# Tuning a minibinder against a bacterial peptidase A2 domain-containing protein

Our target was a peptidase A2 domain-containing protein from bacteria.

Target sequence: MPTIPFDARRRVIIVEAVAFALDGRPADLTVLVDTGAVKTGFRRSTLIGLGIDVDAATEFLWVSTASGSLEVPIFNLPQLRVFGATFTNLSVLCLPLPPTVPADGVLGFDVLSKFRLFVNYRRGIVVAEPFNGIWHGMRLVWQAIWTL

Starting minibinder: DEEELAEEAREAFEAYLREFQEEVRRRKERLAAASGGEPPKSREVVESWDELRLFLLFYQALLDSQ

Predicted complex (target, then binder):
Amino acid sequence: MPTIPFDARRRVIIVEAVAFALDGRPADLTVLVDTGAVKTGFRRSTLIGLGIDVDAATEFLWVSTASGSLEVPIFNLPQLRVFGATFTNLSVLCLPLPPTVPADGVLGFDVLSKFRLFVNYRRGIVVAEPFNGIWHGMRLVWQAIWTL
Amino acid sequence: DEEELAEEAREAFEAYLREFQEEVRRRKERLAAASGGEPPKSREVVESWDELRLFLLFYQALLDSQ
């Protein structure tokens, strides 16, 4: 059961992940654990570095935000490894993450819902347990994330 | 002062979002022109996405760079 470190001083949970470029090379990434996001997504430059032709997007999605609507392109990510698990052919958003944001992407409900996540802010760790049909642990983790 | 910095950060973040949206619009126009057809339609899925959290990350990054 993997124990994943994060820097608790940042008041947000940012963890390491590995995505694989279209040519198979691994890319080390950082992702924000965000229970307020429905879909996983990444910054434009991150997707380009993985070999995805962002300028050739043919599928787009309207997402609701507090200030209105935001239209984002979507792509297929061949492989993402996070929390010790592998996700293949993951549909991901290209997100407007400004370059000063210290994460390459946002990990949303599409990934987070597969785990019971236990967050220990004092120790700066997340313990990720694959979901075995019981929801309770994920609710507790989501509540803890909102204490910023 | 912190209030002035926060307002500047909000304006910068909002400008970034506007430019992002304009780029999406231009890409859809290019695709339509290249195909000789209408622009690709966006799927109308109501998805919750908390842009406030992105702004807070952006603002925190600005503070850390001071």

Nothing here was measured: every structure and every outcome is a computed prediction.

## 1. R30Y/E47Q

We begin with two binder residues at the fringe: R30 grazed the target's D55, and E47 its V38 and S64. Once R30Y/E47Q was introduced, the predicted interaction was about unchanged, and the starting design remained the incumbent. Q47 met the target's V38, K39, V63 and S64, to no evident benefit, while Y30 found no lasting partner.

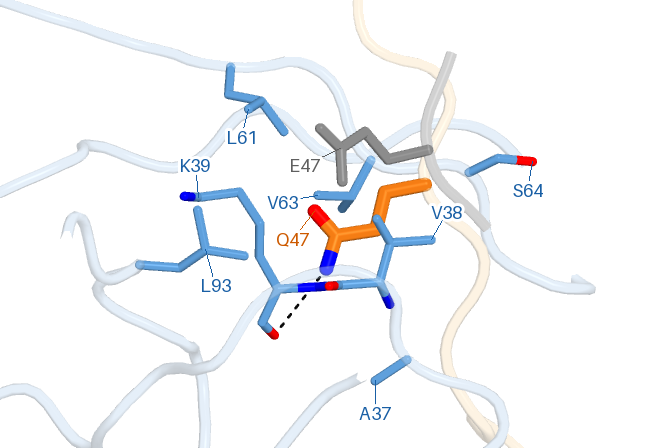
E47Q near the target's V38, K39, V63 and S64, with the old side chain gray, the new one orange and target residues blue. Each close-up shows one of several predicted models, with close polar atoms joined by dashes; the description keeps to bonds found in a majority of the models.

## 2. R30S/F58M

R30 lay by the target's D55, while F58, in the binder's second helix, rested against its P98 and T100. With R30S/F58M, predicted engagement was severely impaired, and no reliable bound arrangement emerged. Since R30 had contributed little contact, losing the aromatic ring is the likelier cause.

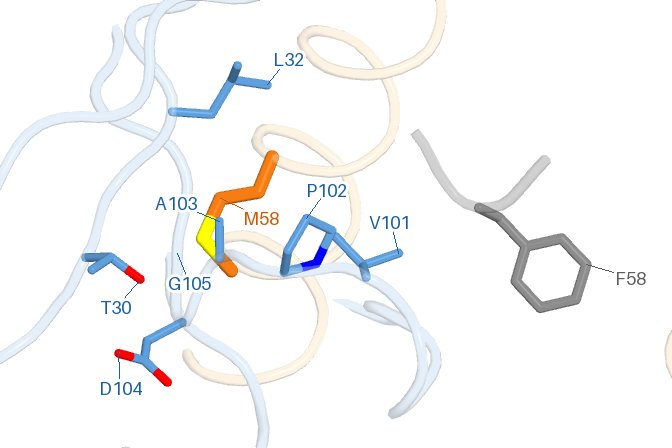
F58M, laid onto the earlier pose, near the target's L32, V101 and P102.

## 3. E51D/R53E

E51 hydrogen-bonded to the target's T65 and S67, and R53 formed a salt bridge with its D34. This candidate showed essentially no change in predicted affinity. D51 kept those bonds and added one to the S67 backbone, perhaps offsetting the like charges of E53 and D34.

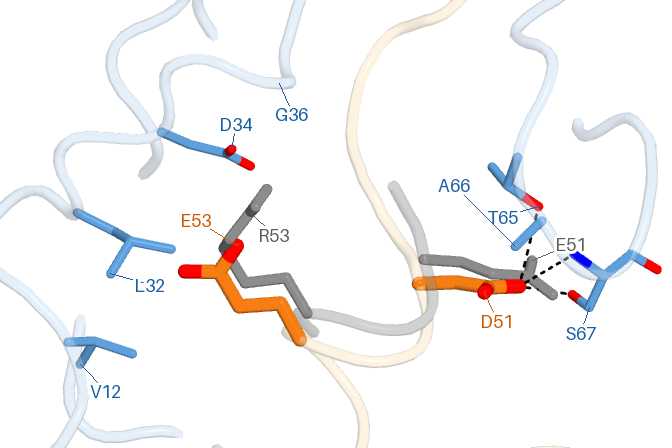
E51D/R53E beside the target's D34, T65 and S67.

## 4. K28L/A61Y

K28, in the first helix, leaned on the target's F60 and paired with its E71; A61 touched its T100. Once K28L/A61Y was made, the binder was predicted to grip far more loosely than the incumbent. The model could not place it convincingly, and either the missing charge or the bulky tyrosine might be responsible.

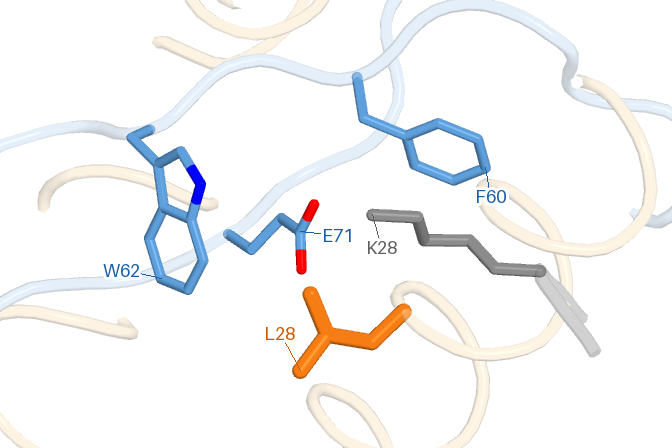
K28L, laid onto the earlier pose, beside the target's F60, W62 and E71.

## 5. V45S/W49F

Now to the binder's loop. V45 brushed the target's W62, while W49 lay among its A37, V63, T65, L70, L95 and P96. Versus the incumbent, V45S/W49F was predicted to bind better, and it took over. S45 hydrogen-bonded to the target's W62 backbone, and F49 retained most of the hydrophobic contacts. The new bond or the smaller ring could each have helped seat the loop.

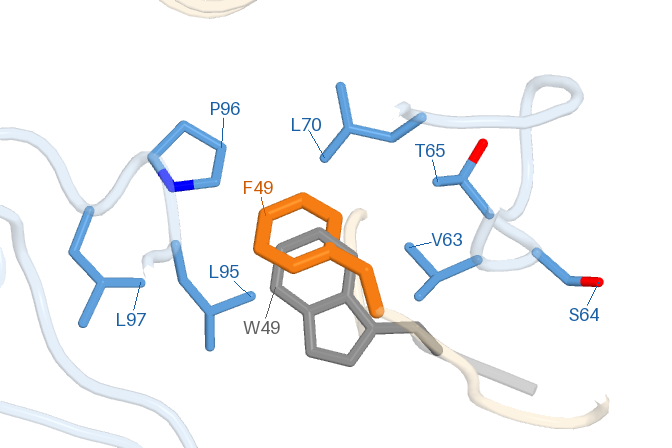
W49F among the target's T65, L70, L95 and P96.

## 6. R43K/E47D

R43 and E47 both paired backbone to backbone with a target strand, the first at F60 and W62, the second at S64. With R43K/E47D, the modelled interaction persisted much as before. Those bonds survived and K43 gained a salt bridge to the target's E59. Keeping both charges probably made this a mild change.

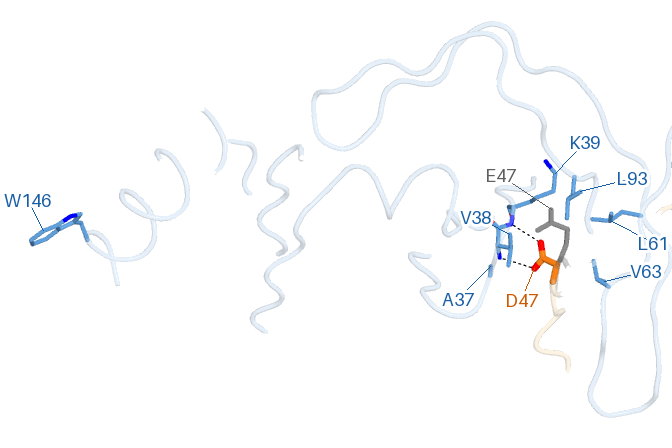
E47D near the target's V38, K39 and V63.

## 7. R27G/R53H

R27 hydrogen-bonded to the target backbone at D55 and A57 and touched F60; R53 only skimmed the area around D34. When the binder took on R27G/R53H, predicted engagement was impaired. H53 bonded to the target's D34, but G27 lost nearly every contact. Glycine also destabilizes helices, making it the stronger suspect.

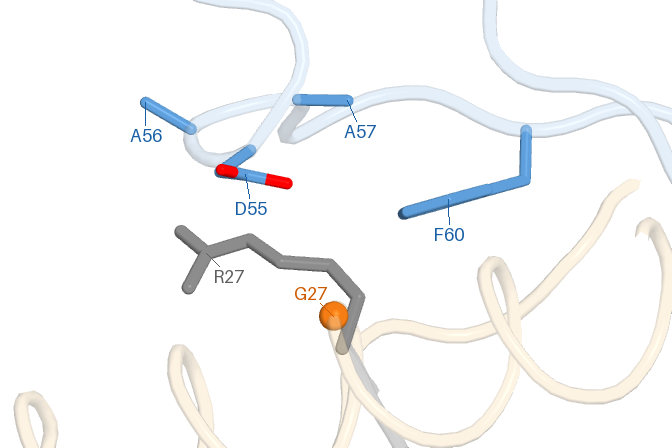
R27G opposite the target's D55, A56, A57 and F60.

## 8. Y16M

Y16, in the first helix, covered the target's loop from P96 to P99 and hydrogen-bonded to its L97 backbone. This single substitution brought a loss in predicted affinity. Methionine still reached P96 through P98, but gave up P99 and the bond. That proline-rich surface apparently suited a flat ring with a hydroxyl.

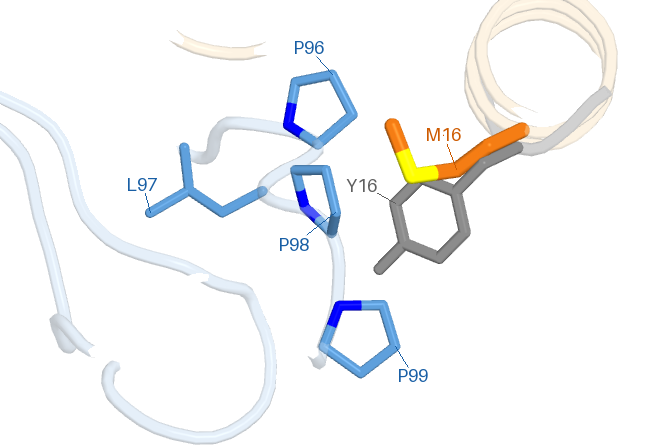
Y16M against the target's P96, L97, P98 and P99.

## 9. K28V/F49D

K28 held its salt bridge to the target's E71, and F49 sat against its T65, L70, L95 and P96. With K28V/F49D, the expected grip was far looser than the incumbent's, and the model settled on no trustworthy complex. Putting a charge on a hydrophobic patch is usually costly, though the salt bridge vanished too.

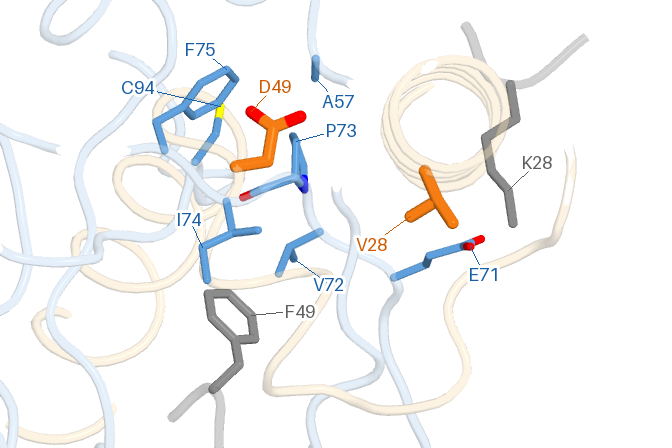
K28V/F49D, laid onto the earlier pose, with the target's E71, V72, P73 and C94.

## 10. L54F

L54, in the second helix, touched the target's L97 and V106. Versus the incumbent, L54F was predicted to bind better and was carried forward. Phenylalanine kept both partners and reached the target's L32 as well, plausibly filling this hydrophobic hollow more completely.

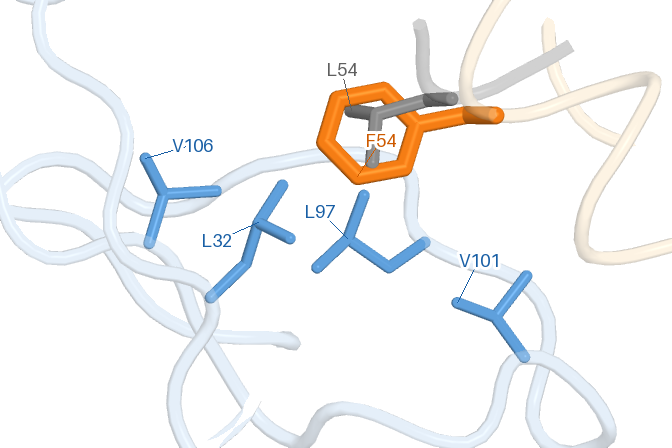
L54F among the target's L32, L97, V101 and V106.

## 11. R43A/L57Y

R43 made its backbone bonds to the target's F60 and W62, and L57 lay against its V101 and P102. Once R43A/L57Y was introduced, the predicted interaction weakened. A43 kept the backbone pairing and Y57 added a bond to the target's T100, while the binder's F54 traded V106 for V101. The contacts offer no clear explanation.

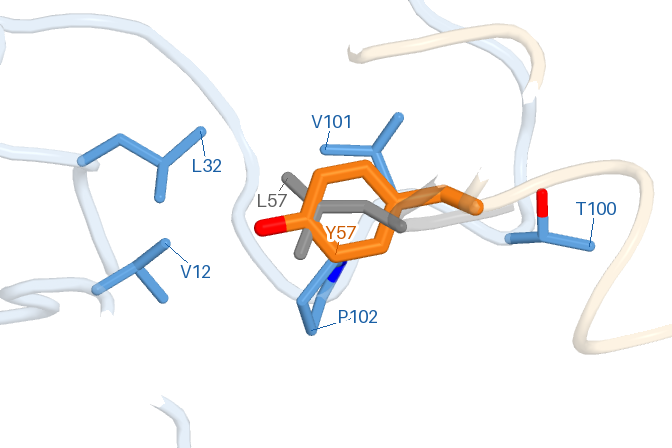
L57Y beside the target's T100, V101 and P102.

## 12. L17I/Q21H

Back in the first helix, L17 touched the target's P96, and Q21 met its L70 and hydrogen-bonded to its E71 backbone. With L17I/Q21H, predicted engagement suffered. I17 still reached P96, but H21 retained only L70, so the lost backbone bond is the likelier reason.

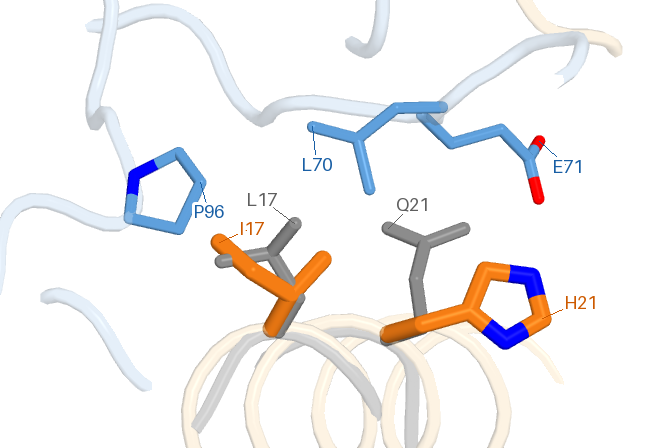
L17I/Q21H facing the target's L70, E71 and P96.

## 13. E23W/E47A

E23 formed a salt bridge with the target's R44, and E47 had a broad network including its V38, K39, V63 and S64. This candidate showed a gain in predicted affinity and became the incumbent. W23 spread over the target's R44, V54, P73 and C94 and hydrogen-bonded to D55, while A47 kept only V63 and the S64 backbone pairing. The newly covered surface probably mattered, although neither substitution was tried alone.

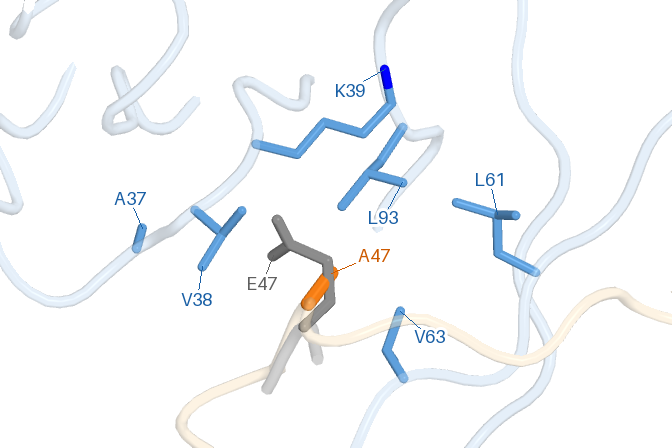
E47A near the target's V38, K39 and V63.

## 14. E51D/F54I

E51 touched the target's T65 and bonded to its S67; F54 contacted its L32, L97 and V106. Once E51D/F54I was made, the binder was predicted to grip more tightly than the incumbent, which it replaced. D51 kept a bond to S67 and added one to the target's A66 backbone, whereas I54 touched only L97. The shorter acid may have fitted that loop better, but E51D had brought no gain alongside R53E, so the credit remains unsettled.

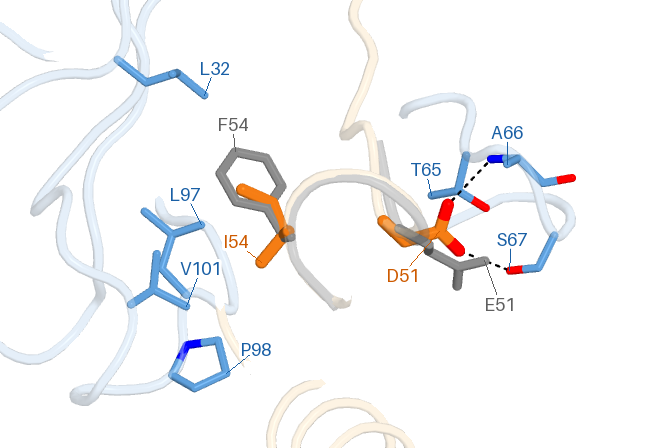
E51D/F54I with the target's T65, A66, S67 and L97.

## 15. E19W/K28A

E19 now paired with the target's R44, and K28 with its E71. Versus the incumbent, E19W/K28A was predicted to bind far worse. Neither new residue held a stable contact, and the binder shifted position. Removing two salt bridges together had presumably loosened the first helix.

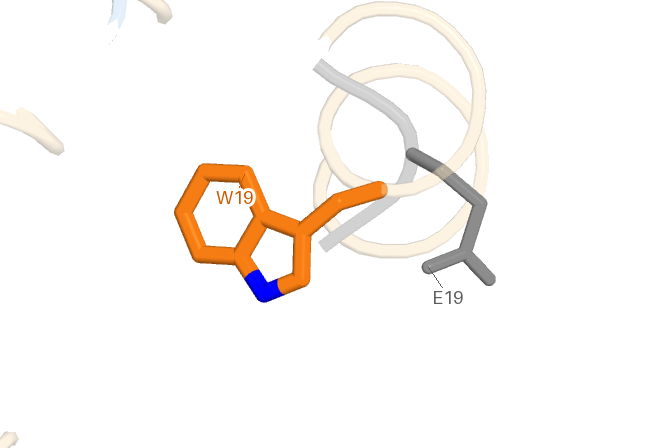
E19W, with the old binder laid onto the new pose and no target residue near enough to draw.

## 16. L31V/R53L

L31 rested on the target's T58 and F60, and R53 bridged to its D34. With L31V/R53L, the modelled interaction stayed about the same. V31 merely grazed the target's A57, and L53 exchanged the salt bridge for contact with its L32. Both positions looked tolerant, unless a gain masked a loss.

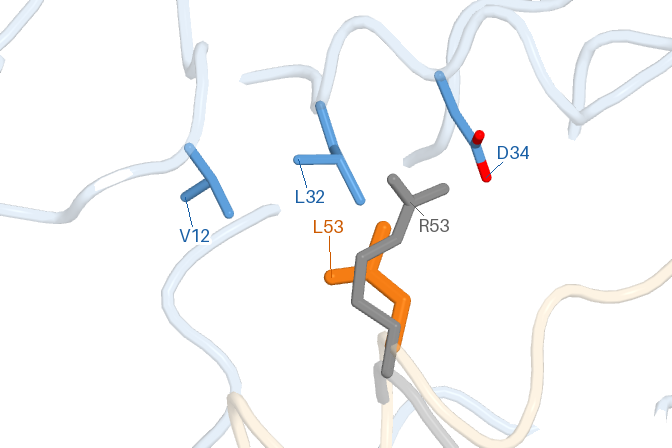
R53L near the target's V12, L32 and D34.

## 17. F13L/R43L

F13 touched the target's P98, while R43 added a salt bridge with E59 to its backbone pairing. When the binder took on F13L/R43L, predicted engagement was badly impaired. L13 still met P98, and L43 kept the backbone bonds but not the bridge. Losing that charge may have hurt, as may shrinking the side chain against the proline.

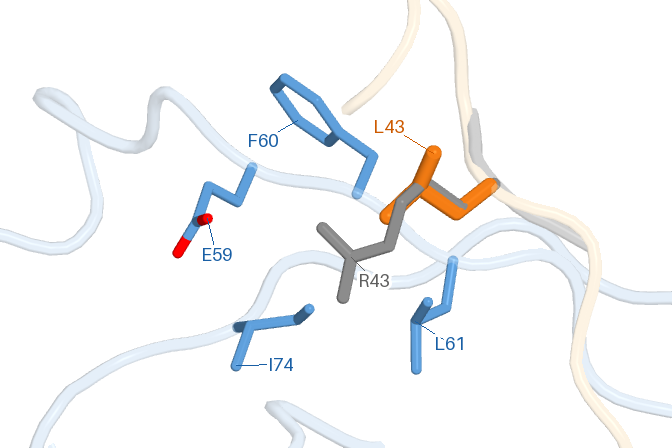
R43L beside the target's E59, F60 and L61.

## 18. S42A/S45V

Here we have two loop serines: S42 hydrogen-bonded to the target's E71, and S45 to its W62 backbone. This candidate showed a large loss in predicted affinity. Both replacements still touched the target, but both bonds disappeared, as did the bridge from the binder's R43 to E59. The hydroxyls probably helped hold the loop in place.

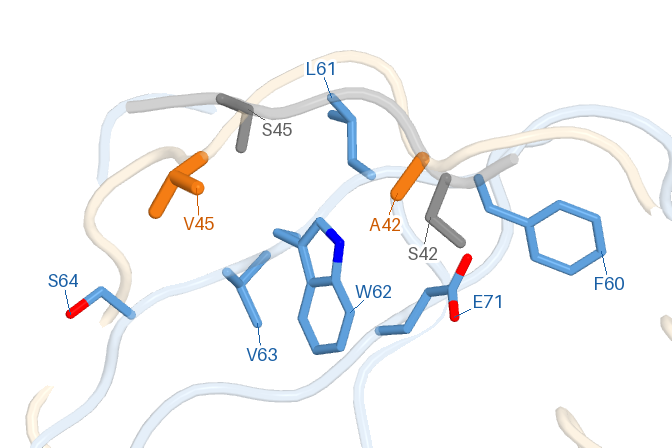
S42A/S45V along the target's F60, L61, W62 and E71.

## What this target wants from a binder

The best design was candidate 14, predicted to bind far better than the start, with a confidently modelled interface. It carried E23W, V45S, E47A, W49F, E51D and L54I.

Final sequence: DEEELAEEAREAFEAYLREFQEWVRRRKERLAAASGGEPPKSRESVASFDDLRIFLLFYQALLDSQ

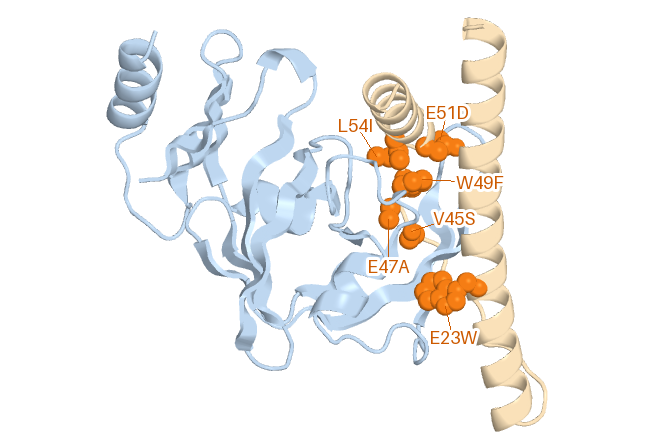
The final complex, with the target pale blue, the binder pale orange and side chains that differ from the start as orange spheres.

So what did the predictions favor? First, hydrophobic cover for the target's L95 to P99 stretch, supplied by the binder's F13, Y16, F20, F49 and F58, with Y16 also bonding to the backbone. Tryptophan at binder position 23 extended that cover toward the target's P73 and C94. At position 54, phenylalanine beat leucine, and isoleucine served well alongside D51.

Second, they favored a binder loop paired with the target's F60 to S64 strand, with serines at 42 and 45 and a positive charge at 43. Third, they favored polar anchors: the binder's Q21 and K28 at the target's E71, R27 at the backbone around D55, and an acid at 51 by S67. Binder positions 47 and 53 appeared more forgiving.

The predictions argued against replacing Y16 with methionine, putting glycine at 27 or a charge at 49, and stripping the serine hydroxyls. Every candidate that removed K28 fared far worse, and both that neutralized position 43 also lost ground. Apart from Y16M, however, these warnings came from paired substitutions, so the blame on any single residue is an inference.